The target is flavin reductase, with this sequence: MKIGIIGASKGVGYSLLTLALEENHQVSALLRNPSKITIENHNLNIIKGNIRDPEAVQSIVKNQDAICICIGIPPTQKPVDVFSIGAKNVLQAMASESSHQKLISVSGIGAGETKGHGGFLYDRILNPLLLKTIYQDKDRQEEIIKKSNVDWLIVRPGFLTDGQRTQKYQVIEDLTGIKAGNISRSDVADFILKQLTNPTHFGKTPLITY

The starting antibody Fv, numbered sequentially along each chain, is: VH: QVQLQQPGTDLVKPGASVKLSCKASGYTSPIYILHWVKQRPGQGLEWIGNIIPFLDVINQNEKFKNKATLTVDKSSSTAYMHLSSLTSEDSAVYYCAIRTDDGKYWGQGTTLTVSS VL: DIVMTQSQKFMSTSVGDRVSVTCKASQNIDDLLAWYQQKPGQSPKALIYSASTRVSGVPDRFTGSGSGTDFTLTISDVQSEDLTEYFCEQFSELPTTFGGGTKLEIK

Predicted starting complex, target first:
Amino acid sequence: MKIGIIGASKGVGYSLLTLALEENHQVSALLRNPSKITIENHNLNIIKGNIRDPEAVQSIVKNQDAICICIGIPPTQKPVDVFSIGAKNVLQAMASESSHQKLISVSGIGAGETKGHGGFLYDRILNPLLLKTIYQDKDRQEEIIKKSNVDWLIVRPGFLTDGQRTQKYQVIEDLTGIKAGNISRSDVADFILKQLTNPTHFGKTPLITY
Amino acid sequence: QVQLQQPGTDLVKPGASVKLSCKASGYTSPIYILHWVKQRPGQGLEWIGNIIPFLDVINQNEKFKNKATLTVDKSSSTAYMHLSSLTSEDSAVYYCAIRTDDGKYWGQGTTLTVSS
Amino acid sequence: DIVMTQSQKFMSTSVGDRVSVTCKASQNIDDLLAWYQQKPGQSPKALIYSASTRVSGVPDRFTGSGSGTDFTLTISDVQSEDLTEYFCEQFSELPTTFGGGTKLEIK
Repeated sequence: MKIGIIGASKGVGYSLLTLALEENHQVSALLRNPSKITIENHNLNIIKGNIRDPEAVQSIVKNQDAICICIGIPPTQKPVDVFSIGAKNVLQAMASESSHQKLISVSGIGAGETKGHGGFLYDRILNPLLLKTIYQDKDRQEEIIKKSNVDWLIVRPGFLTDGQRTQKYQVIEDLTGIKAGNISRSDVADFILKQLTNPTHFGKTPLITY
Repeated sequence: QVQLQQPGTDLVKPGASVKLSCKASGYTSPIYILHWVKQRPGQGLEWIGNIIPFLDVINQNEKFKNKATLTVDKSSSTAYMHLSSLTSEDSAVYYCAIRTDDGKYWGQGTTLTVSS
Repeated sequence: DIVMTQSQKFMSTSVGDRVSVTCKASQNIDDLLAWYQQKPGQSPKALIYSASTRVSGVPDRFTGSGSGTDFTLTISDVQSEDLTEYFCEQFSELPTTFGGGTKLEIK
């Protein structure tokens, strides 16, 4: 399977890159700084660029079976538009492809229906004070993707940790009475790759958590 | 049960530096804030700063920006506060405290005495 | 910085009484206020968070009320172990700030 990964230098994107290569997929990675990935693998193609650059995004999208958006930024109170601009760029590039492509985007707790499901400290304090503009833009990103004609999945992981891949996480669509737990970046990558090979949650926005 | 373990006392000379520790246990969520608070004898509480490990954020009271340096070792769940250029004004009890979803828990405090 | 004022430094009371400790914020902090108890030689102990939510294990005789700028900690049926010092703290903005404290003393 040919997989394009945006945001692959760290976090979920890096975990996905390593897991996909271990399972013998062909991986293209869009990185602002290619030196952050030292993996040598004949199935790995590194493209230097930024999700804001339409030409770089066209390069990562071309001839892929699936595109995975795994970008993140540090906390900021400044206006944020990288998530929404990135989604527009990816969808424009996908519209230029003649073959059917899958889109998976990684969101987070605080986007869409997950608002209010992170617990008191996160919902009342940390998100409003440190992450508000990020999650305003993630809401825009999700709406852009949902309104598109592509075959999409929006993954909303619980609080990310650097734990092992356990494959023992819940996939939750109805958040009634649910408080998000944590989840390892490796298990988020596990869910993404399983959805690419056995798609059961496309067109949906599941919370994945322990 | 959430527990914060701090050394009980430390005696240092003026002009020296000290590194205070705070080891957290009994809490498994990545969502917490670890605070440092100063209390001089007979006086109120002063917030020094905090660490929000899951966001890699450190906030500091402007009053202490040239006095205190905050770090955390996530693997050992241990926070550190480095205090530099010590004077008698730095003699105090220094608490760490952890804010979680269900409240705030305090360490027993480290009594720092700066004396020649 | 938000100034937290506890206007009464000392309050006299008796075992069995009802007493109210007040705390006033210099600006609106919604309900983002906590109450602490501190016994001599001990660290602070959290009693109330979010202005009115009792911490697990804290006796029912401790109740918190208020929002905005005016907050009250009420102790009904005062016990001898309650005759100690109480602080408020706002966590609406950084730096977080504490009230100067109120000591409850035997009448």

All structures and binding effects described here are computed predictions, and none is an experimental measurement.

What is the predicted effect on binding of heavy F54Y together with heavy R99Q? Positive, and this variant becomes the parent sequence. In CDR-H2, heavy Phe54 rests against target Tyr122 and Leu126, whereas Tyr54 lies against target Phe159 and Leu160 and hydrogen-bonds to the Leu160 backbone. In CDR-H3, heavy Gln99 touches target Leu121, as the arginine does. The new hydroxyl may anchor the ring, and removing a charge beside a leucine may also help, but the two effects cannot be separated.

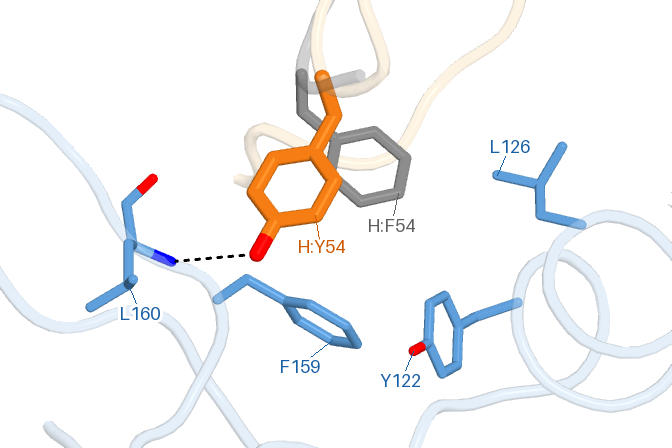
Heavy F54Y is shown with the old side chain in gray, the new one in orange, and target Tyr122, Leu126, Phe159 and Leu160 in blue. In every panel, a dashed line is a polar contact in that particular model; some don't hold up in repeat predictions, and the text doesn't count them.

Should we expect heavy I31V to boost binding? No, expect little change, so the parent sequence stays. Heavy Ile31, in CDR-H1, touches target Leu121 and Phe159. Valine, shorter by a carbon, keeps only Phe159, which suggests that reaching Leu121 from this position matters little.

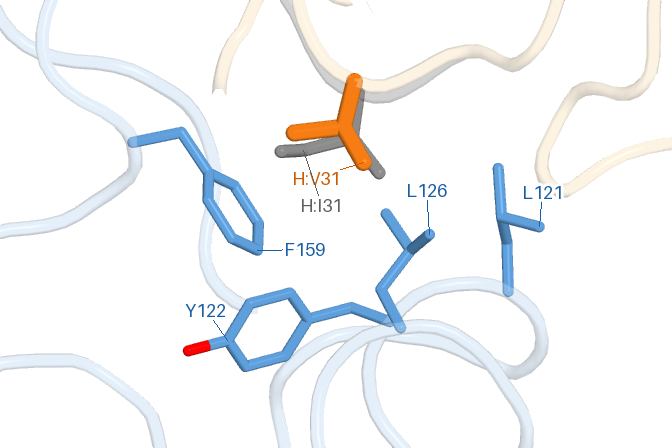
Heavy I31V is shown with target Leu121, Tyr122, Leu126 and Phe159.

Does heavy D102P strengthen the antibody's modelled hold on the target? No, it stays roughly where it is, and the substitution is left behind. Neither aspartate nor proline makes a lasting target contact from this CDR-H3 position. The neighbouring heavy Asp101 gains packing against target Phe120 and Leu121, without evident benefit.

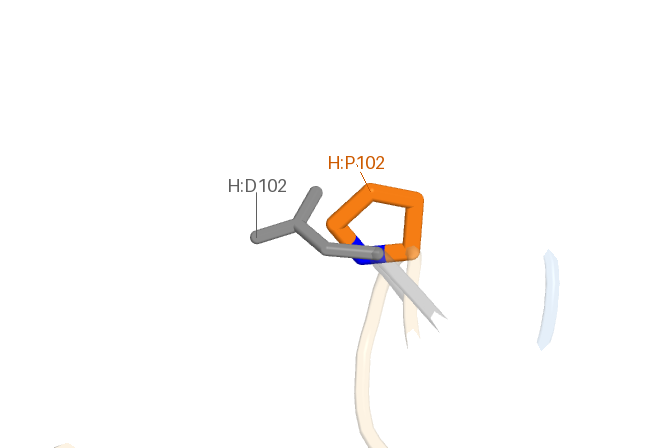
Heavy D102P is shown with no target residue near enough to draw.

What is the net computed effect of giving the parent sequence heavy P30N and heavy I33M? Essentially none, and neither is kept. In CDR-H1, heavy Pro30 sits against target Phe159, Thr161 and Asn182, while Asn30 only grazes Leu160, Thr161 and Asn182. Heavy Met33 keeps target Leu126 and trades Leu121 for Ile125, and heavy Tyr54 loses its packing against target Leu160. Methionine plausibly serves as another hydrophobic partner for this helical surface.

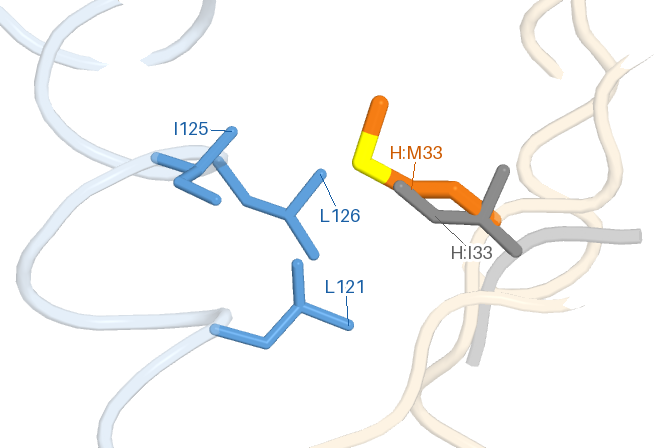
Heavy I33M is shown with target Leu121, Ile125 and Leu126.

After light D31Y, does predicted binding go down? No, it stays level, and the parent sequence is unchanged. Light Asp31, in CDR-L1, forms a salt bridge with target Arg124. Tyrosine finds no steady partner, and light Phe91 also loses target Ile125. The salt bridge appears dispensable, perhaps because water competes well for these charges.

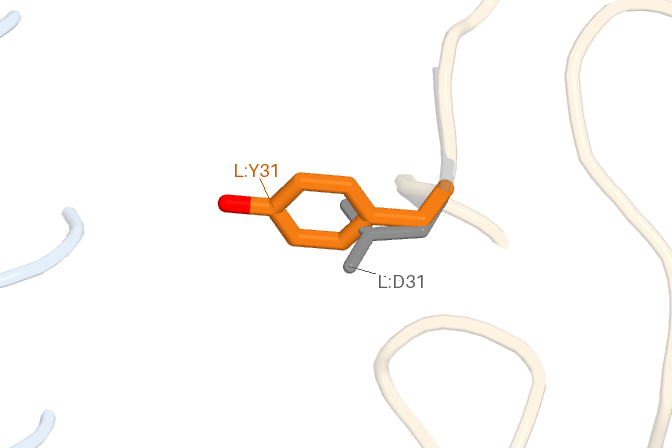
Light D31Y is shown with the old binder laid onto the new pose and no target residue close enough to draw.

What do heavy T28I and heavy I33K together do to predicted binding? The effect is strongly negative, and both are discarded. In the parent sequence, heavy Thr28 makes a backbone hydrogen bond to target Asn182, and heavy Ile33 lies against target Leu121 and Leu126. The variant cannot be placed reliably on the target, so its contacts are unknown. Burying a charged lysine among leucines is a likely cost, although T28I may contribute.

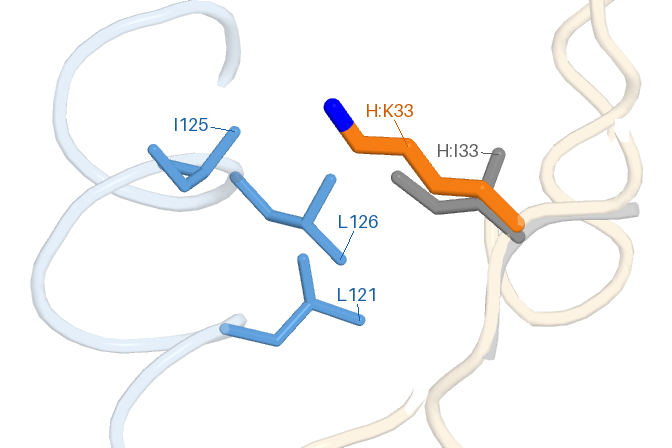
Heavy I33K is shown with target Leu121, Ile125 and Leu126.

Should we expect a boost from heavy Y54I with heavy L55I? No, expect a steep decline, so the parent sequence stands. Heavy Ile54 lacks the tyrosine's hydrogen bond and only brushes target Phe159 and Leu160. Heavy Leu55 nestles against target Pro75, Leu130 and Leu131, but Ile55 scarcely reaches Pro75 and Leu130. A new contact between light Ser50 and target Phe120 does not compensate. Isoleucine is hydrophobic but branches near the backbone, so shape and reach seem to matter in CDR-H2.

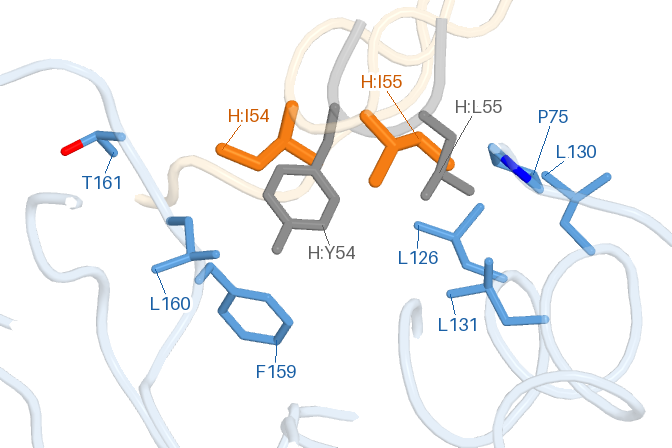
Heavy Y54I and L55I are shown with target residues including Pro75, Leu130, Leu131, Phe159 and Leu160.

Does heavy L55F tighten the modelled grip on the target? Yes, it does, and the substitution joins the parent sequence. Heavy Phe55 keeps the leucine's contacts with target Pro75, Leu130 and Leu131 and adds Leu126. The broader ring probably covers this hydrophobic patch more fully. The gain comes even though heavy Tyr54 stops packing against target Leu160 and heavy Val57 loses target Pro75.

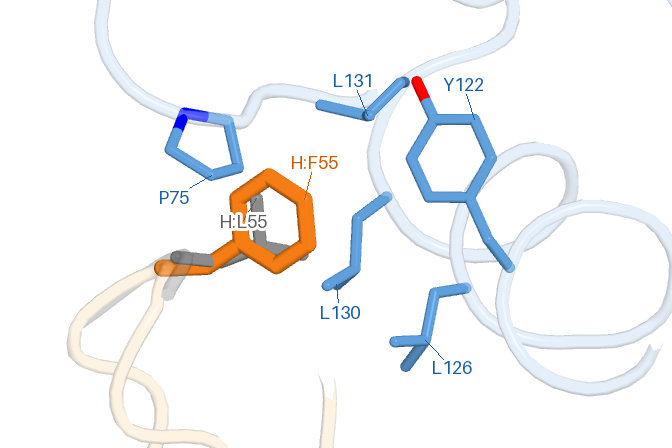
Heavy L55F is shown with target Pro75, Tyr122, Leu126, Leu130 and Leu131.

Where does predicted binding end up with heavy P30L and heavy I31W? At a net loss, so neither is carried forward. Heavy Leu30 meets target Phe159, Thr161 and Asn182, just as proline does. Heavy Trp31 keeps target Phe159 but exchanges Leu121 for Tyr122 and Leu126, while heavy Asp101 loses its packing against target Lys179. The bulky indole may disturb the fit nearby, though this pair does not isolate it.

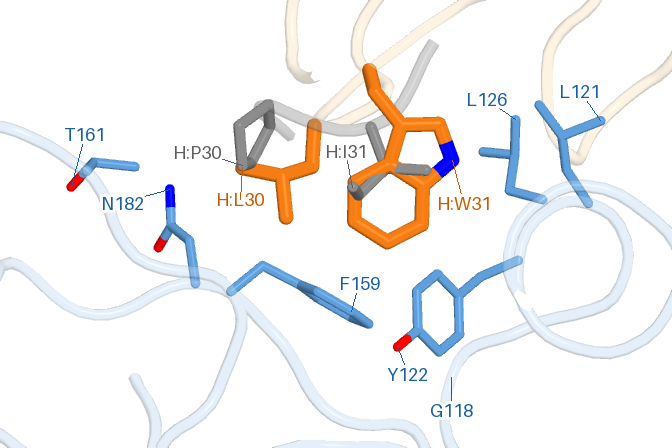
Heavy P30L and I31W are shown with target residues including Tyr122, Leu126, Phe159, Thr161 and Asn182.

Does computed binding fall after heavy D101R? Yes, it falls sharply, and aspartate stays. Heavy Asp101, in CDR-H3, lies against target Gly119, hydrogen-bonds to the backbone of Phe120 and Leu121, and forms a salt bridge with Lys179. Arginine bonds instead to the backbone of target Gly118 and Ala180 and lies against Phe159 and Lys179. Its positive charge is now beside the lysine's, so attraction probably turns into repulsion.

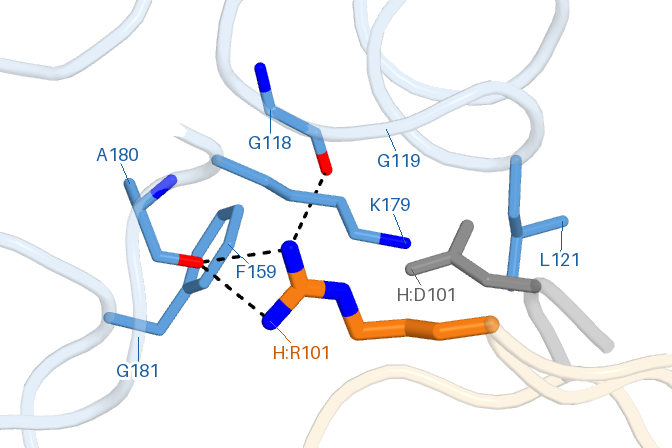
Heavy D101R is shown with target residues including Gly118, Phe159, Lys179 and Ala180.

How do heavy D101K and light F91V affect predicted binding? Very negatively, and both are dropped. Heavy Lys101 gives up the aspartate's hydrogen bonds and salt bridge and merely skims target Leu121. In CDR-L3, light Phe91 rests on target Phe120 and Ile125, whereas valine makes no lasting contact. Heavy Val57 regains target Pro75, but the variant lacks both a polar anchor and an aromatic contact, and either loss could matter.

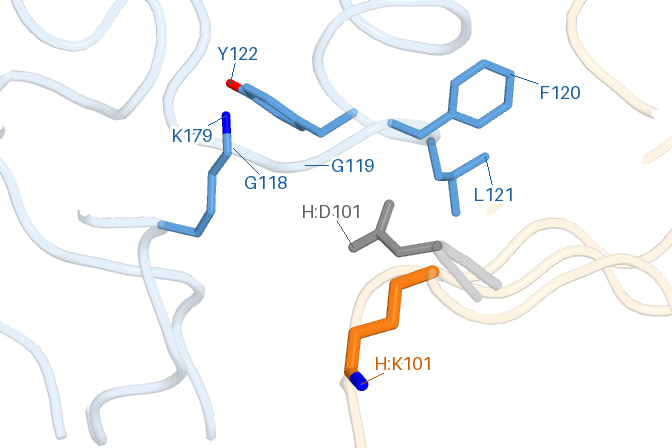
Heavy D101K is shown with target Gly118 through Tyr122, and Lys179.

Is heavy P30A expected to improve binding? No, expect about the same, and proline remains. Alanine gives up the proline's packing against target Phe159, Thr161 and Asn182 and makes a backbone hydrogen bond to Asn182. Together with the earlier asparagine variant, this suggests that heavy position 30 depends little on its side chain.

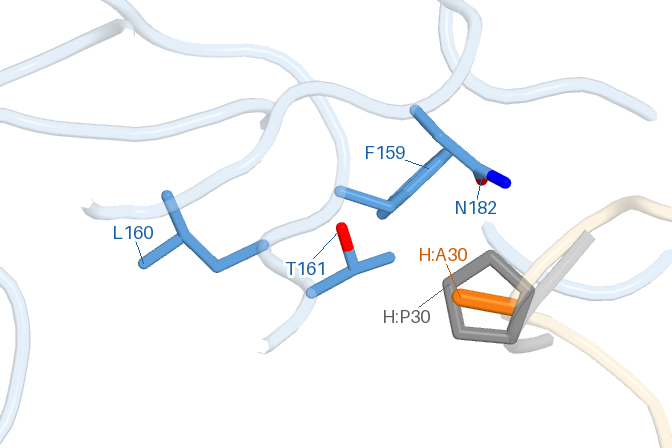
Heavy P30A is shown with target Phe159, Leu160, Thr161 and Asn182.

Does heavy I31Y strengthen the predicted hold? No, it weakens it, so isoleucine is retained. Heavy Tyr31 keeps target Leu121 and Phe159, adds Tyr122 and Leu126, and hydrogen-bonds to the Gly118 backbone. These richer contacts do not explain the decline. With valine tolerated and the tryptophan variant also worse, one inference is that a large ring fits here only with strain.

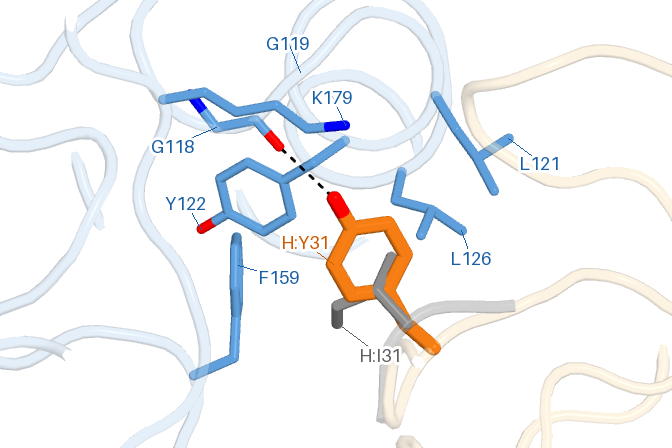
Heavy I31Y is shown with target residues including Gly118, Leu121, Tyr122, Leu126 and Phe159.

What is the net result of combining heavy F55H with heavy D101T? A large loss in predicted binding, and neither is adopted. No dependable bound arrangement emerges, leaving only chemistry to reason from. Histidine is more polar than phenylalanine and may suit target Pro75, Leu126, Leu130 and Leu131 poorly, while uncharged threonine cannot form the salt bridge to target Lys179. Their shares of the loss are unknown.

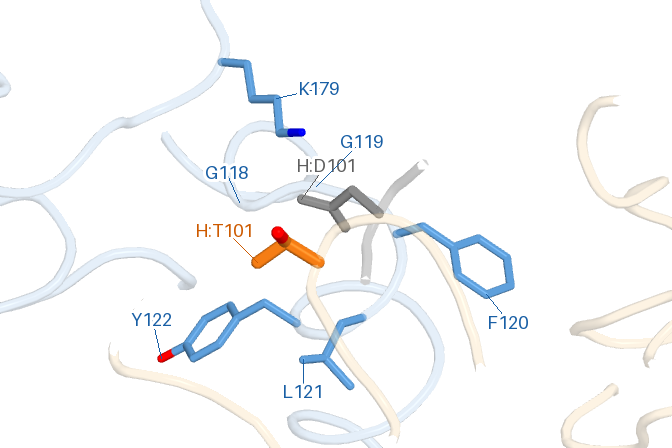
Heavy D101T is shown with target Gly118 through Tyr122, and Lys179.

With heavy I52Y and heavy D101Q, does modelled binding go down? Yes, it does, and the parent sequence stays. In CDR-H2, heavy Ile52 touches target Leu126, and tyrosine extends this to Leu129 and Leu130. Heavy Gln101 still meets target Gly119 and hydrogen-bonds to the backbone of Gly118, Phe120, Leu121 and Tyr122, but has no salt bridge to Lys179. Heavy Val57 regains target Pro75. Extra hydrogen bonds may be a poor replacement for the charge, although the tyrosine could carry its own cost.

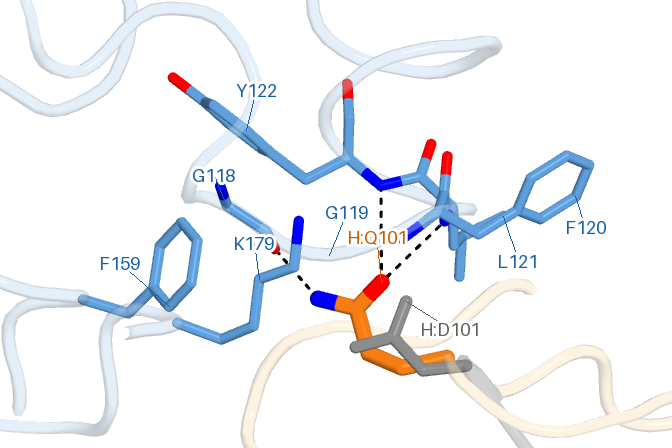
Heavy D101Q is shown with target Gly118 through Tyr122, Phe159 and Lys179.

Should we expect light P95Q to boost binding? Yes, a large boost is predicted, and this variant becomes the parent sequence. Neither residue at this CDR-L3 position makes steady contact with the target. Nearby, however, light Leu94 now reaches target Leu129 and Leu130, and light Leu32 gains target Ile125. Meanwhile heavy Pro30 loses target Thr161, and heavy Asp101 loses packing against target Lys179 but keeps the salt bridge. Proline restricts the backbone, so replacing it may let the loop settle against the target's hydrophobic helical surface.

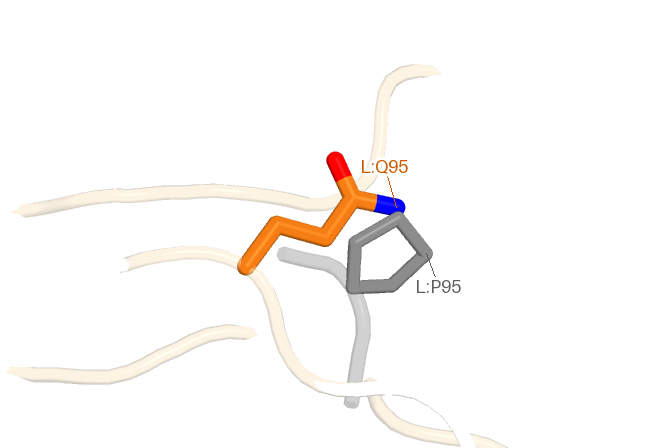
Light P95Q is shown with no target residue near enough to draw.

Do heavy I31F and heavy F55V strengthen the computed hold on the target? No, it becomes much weaker, and both are set aside. Heavy Ile31 now touches only target Phe159, and phenylalanine adds Tyr122 and Leu126, while heavy Pro30 gains target Phe159. Heavy Val55 keeps target Pro75 but loses Leu126, Leu130 and Leu131. Uncovering those leucines and crowding heavy position 31 would both agree with earlier variants, so neither substitution takes sole blame.

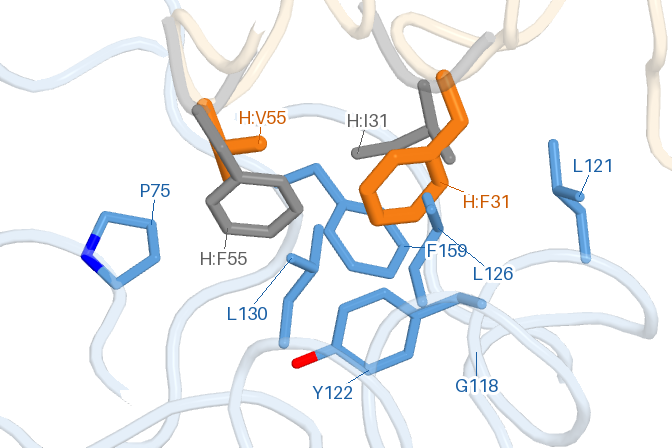
Heavy I31F and F55V are shown with target residues including Pro75, Tyr122, Leu126, Leu130 and Phe159.

The best design overall carries heavy F54Y, L55F and R99Q with light P95Q. It is predicted to bind far better than the starting antibody, and its interface is modelled with confidence.

Its sequence is: VH: QVQLQQPGTDLVKPGASVKLSCKASGYTSPIYILHWVKQRPGQGLEWIGNIIPYFDVINQNEKFKNKATLTVDKSSSTAYMHLSSLTSEDSAVYYCAIQTDDGKYWGQGTTLTVSS VL: DIVMTQSQKFMSTSVGDRVSVTCKASQNIDDLLAWYQQKPGQSPKALIYSASTRVSGVPDRFTGSGSGTDFTLTISDVQSEDLTEYFCEQFSELQTTFGGGTKLEIK

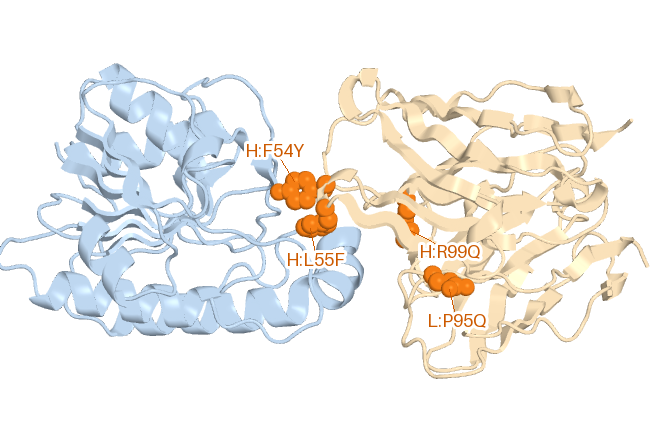
The whole final complex is shown with the target in pale blue, the binder in pale orange, and side chains that differ from the start as orange spheres.

What, then, does this target want from a binder? The predictions favor hydrophobic cover over its helical residues from Phe120 to Leu131. Phenylalanine does best among the residues tried at heavy 55, supported by heavy Ile33 and Ile52 and light Leu32, Phe91 and Leu94. Glutamine in place of proline at light 95 appears to help the light chain join in. For polar anchoring, the predictions favor aspartate at heavy 101, facing target Lys179 and the backbone of Phe120 and Leu121. They also favor tyrosine at heavy 54, bonded to the target Leu160 backbone, though its gain is seen only alongside heavy Gln99.

Heavy 31 is best kept modest in size and aliphatic, while heavy 30 and light 31 seem tolerant. The predictions disfavor aromatic rings at heavy 31 and removal or reversal of the charge at heavy 101. On the less certain evidence of paired substitutions, they also disfavor lysine at heavy 33, isoleucine at heavy 54, and beta-branched or polar side chains at heavy 55.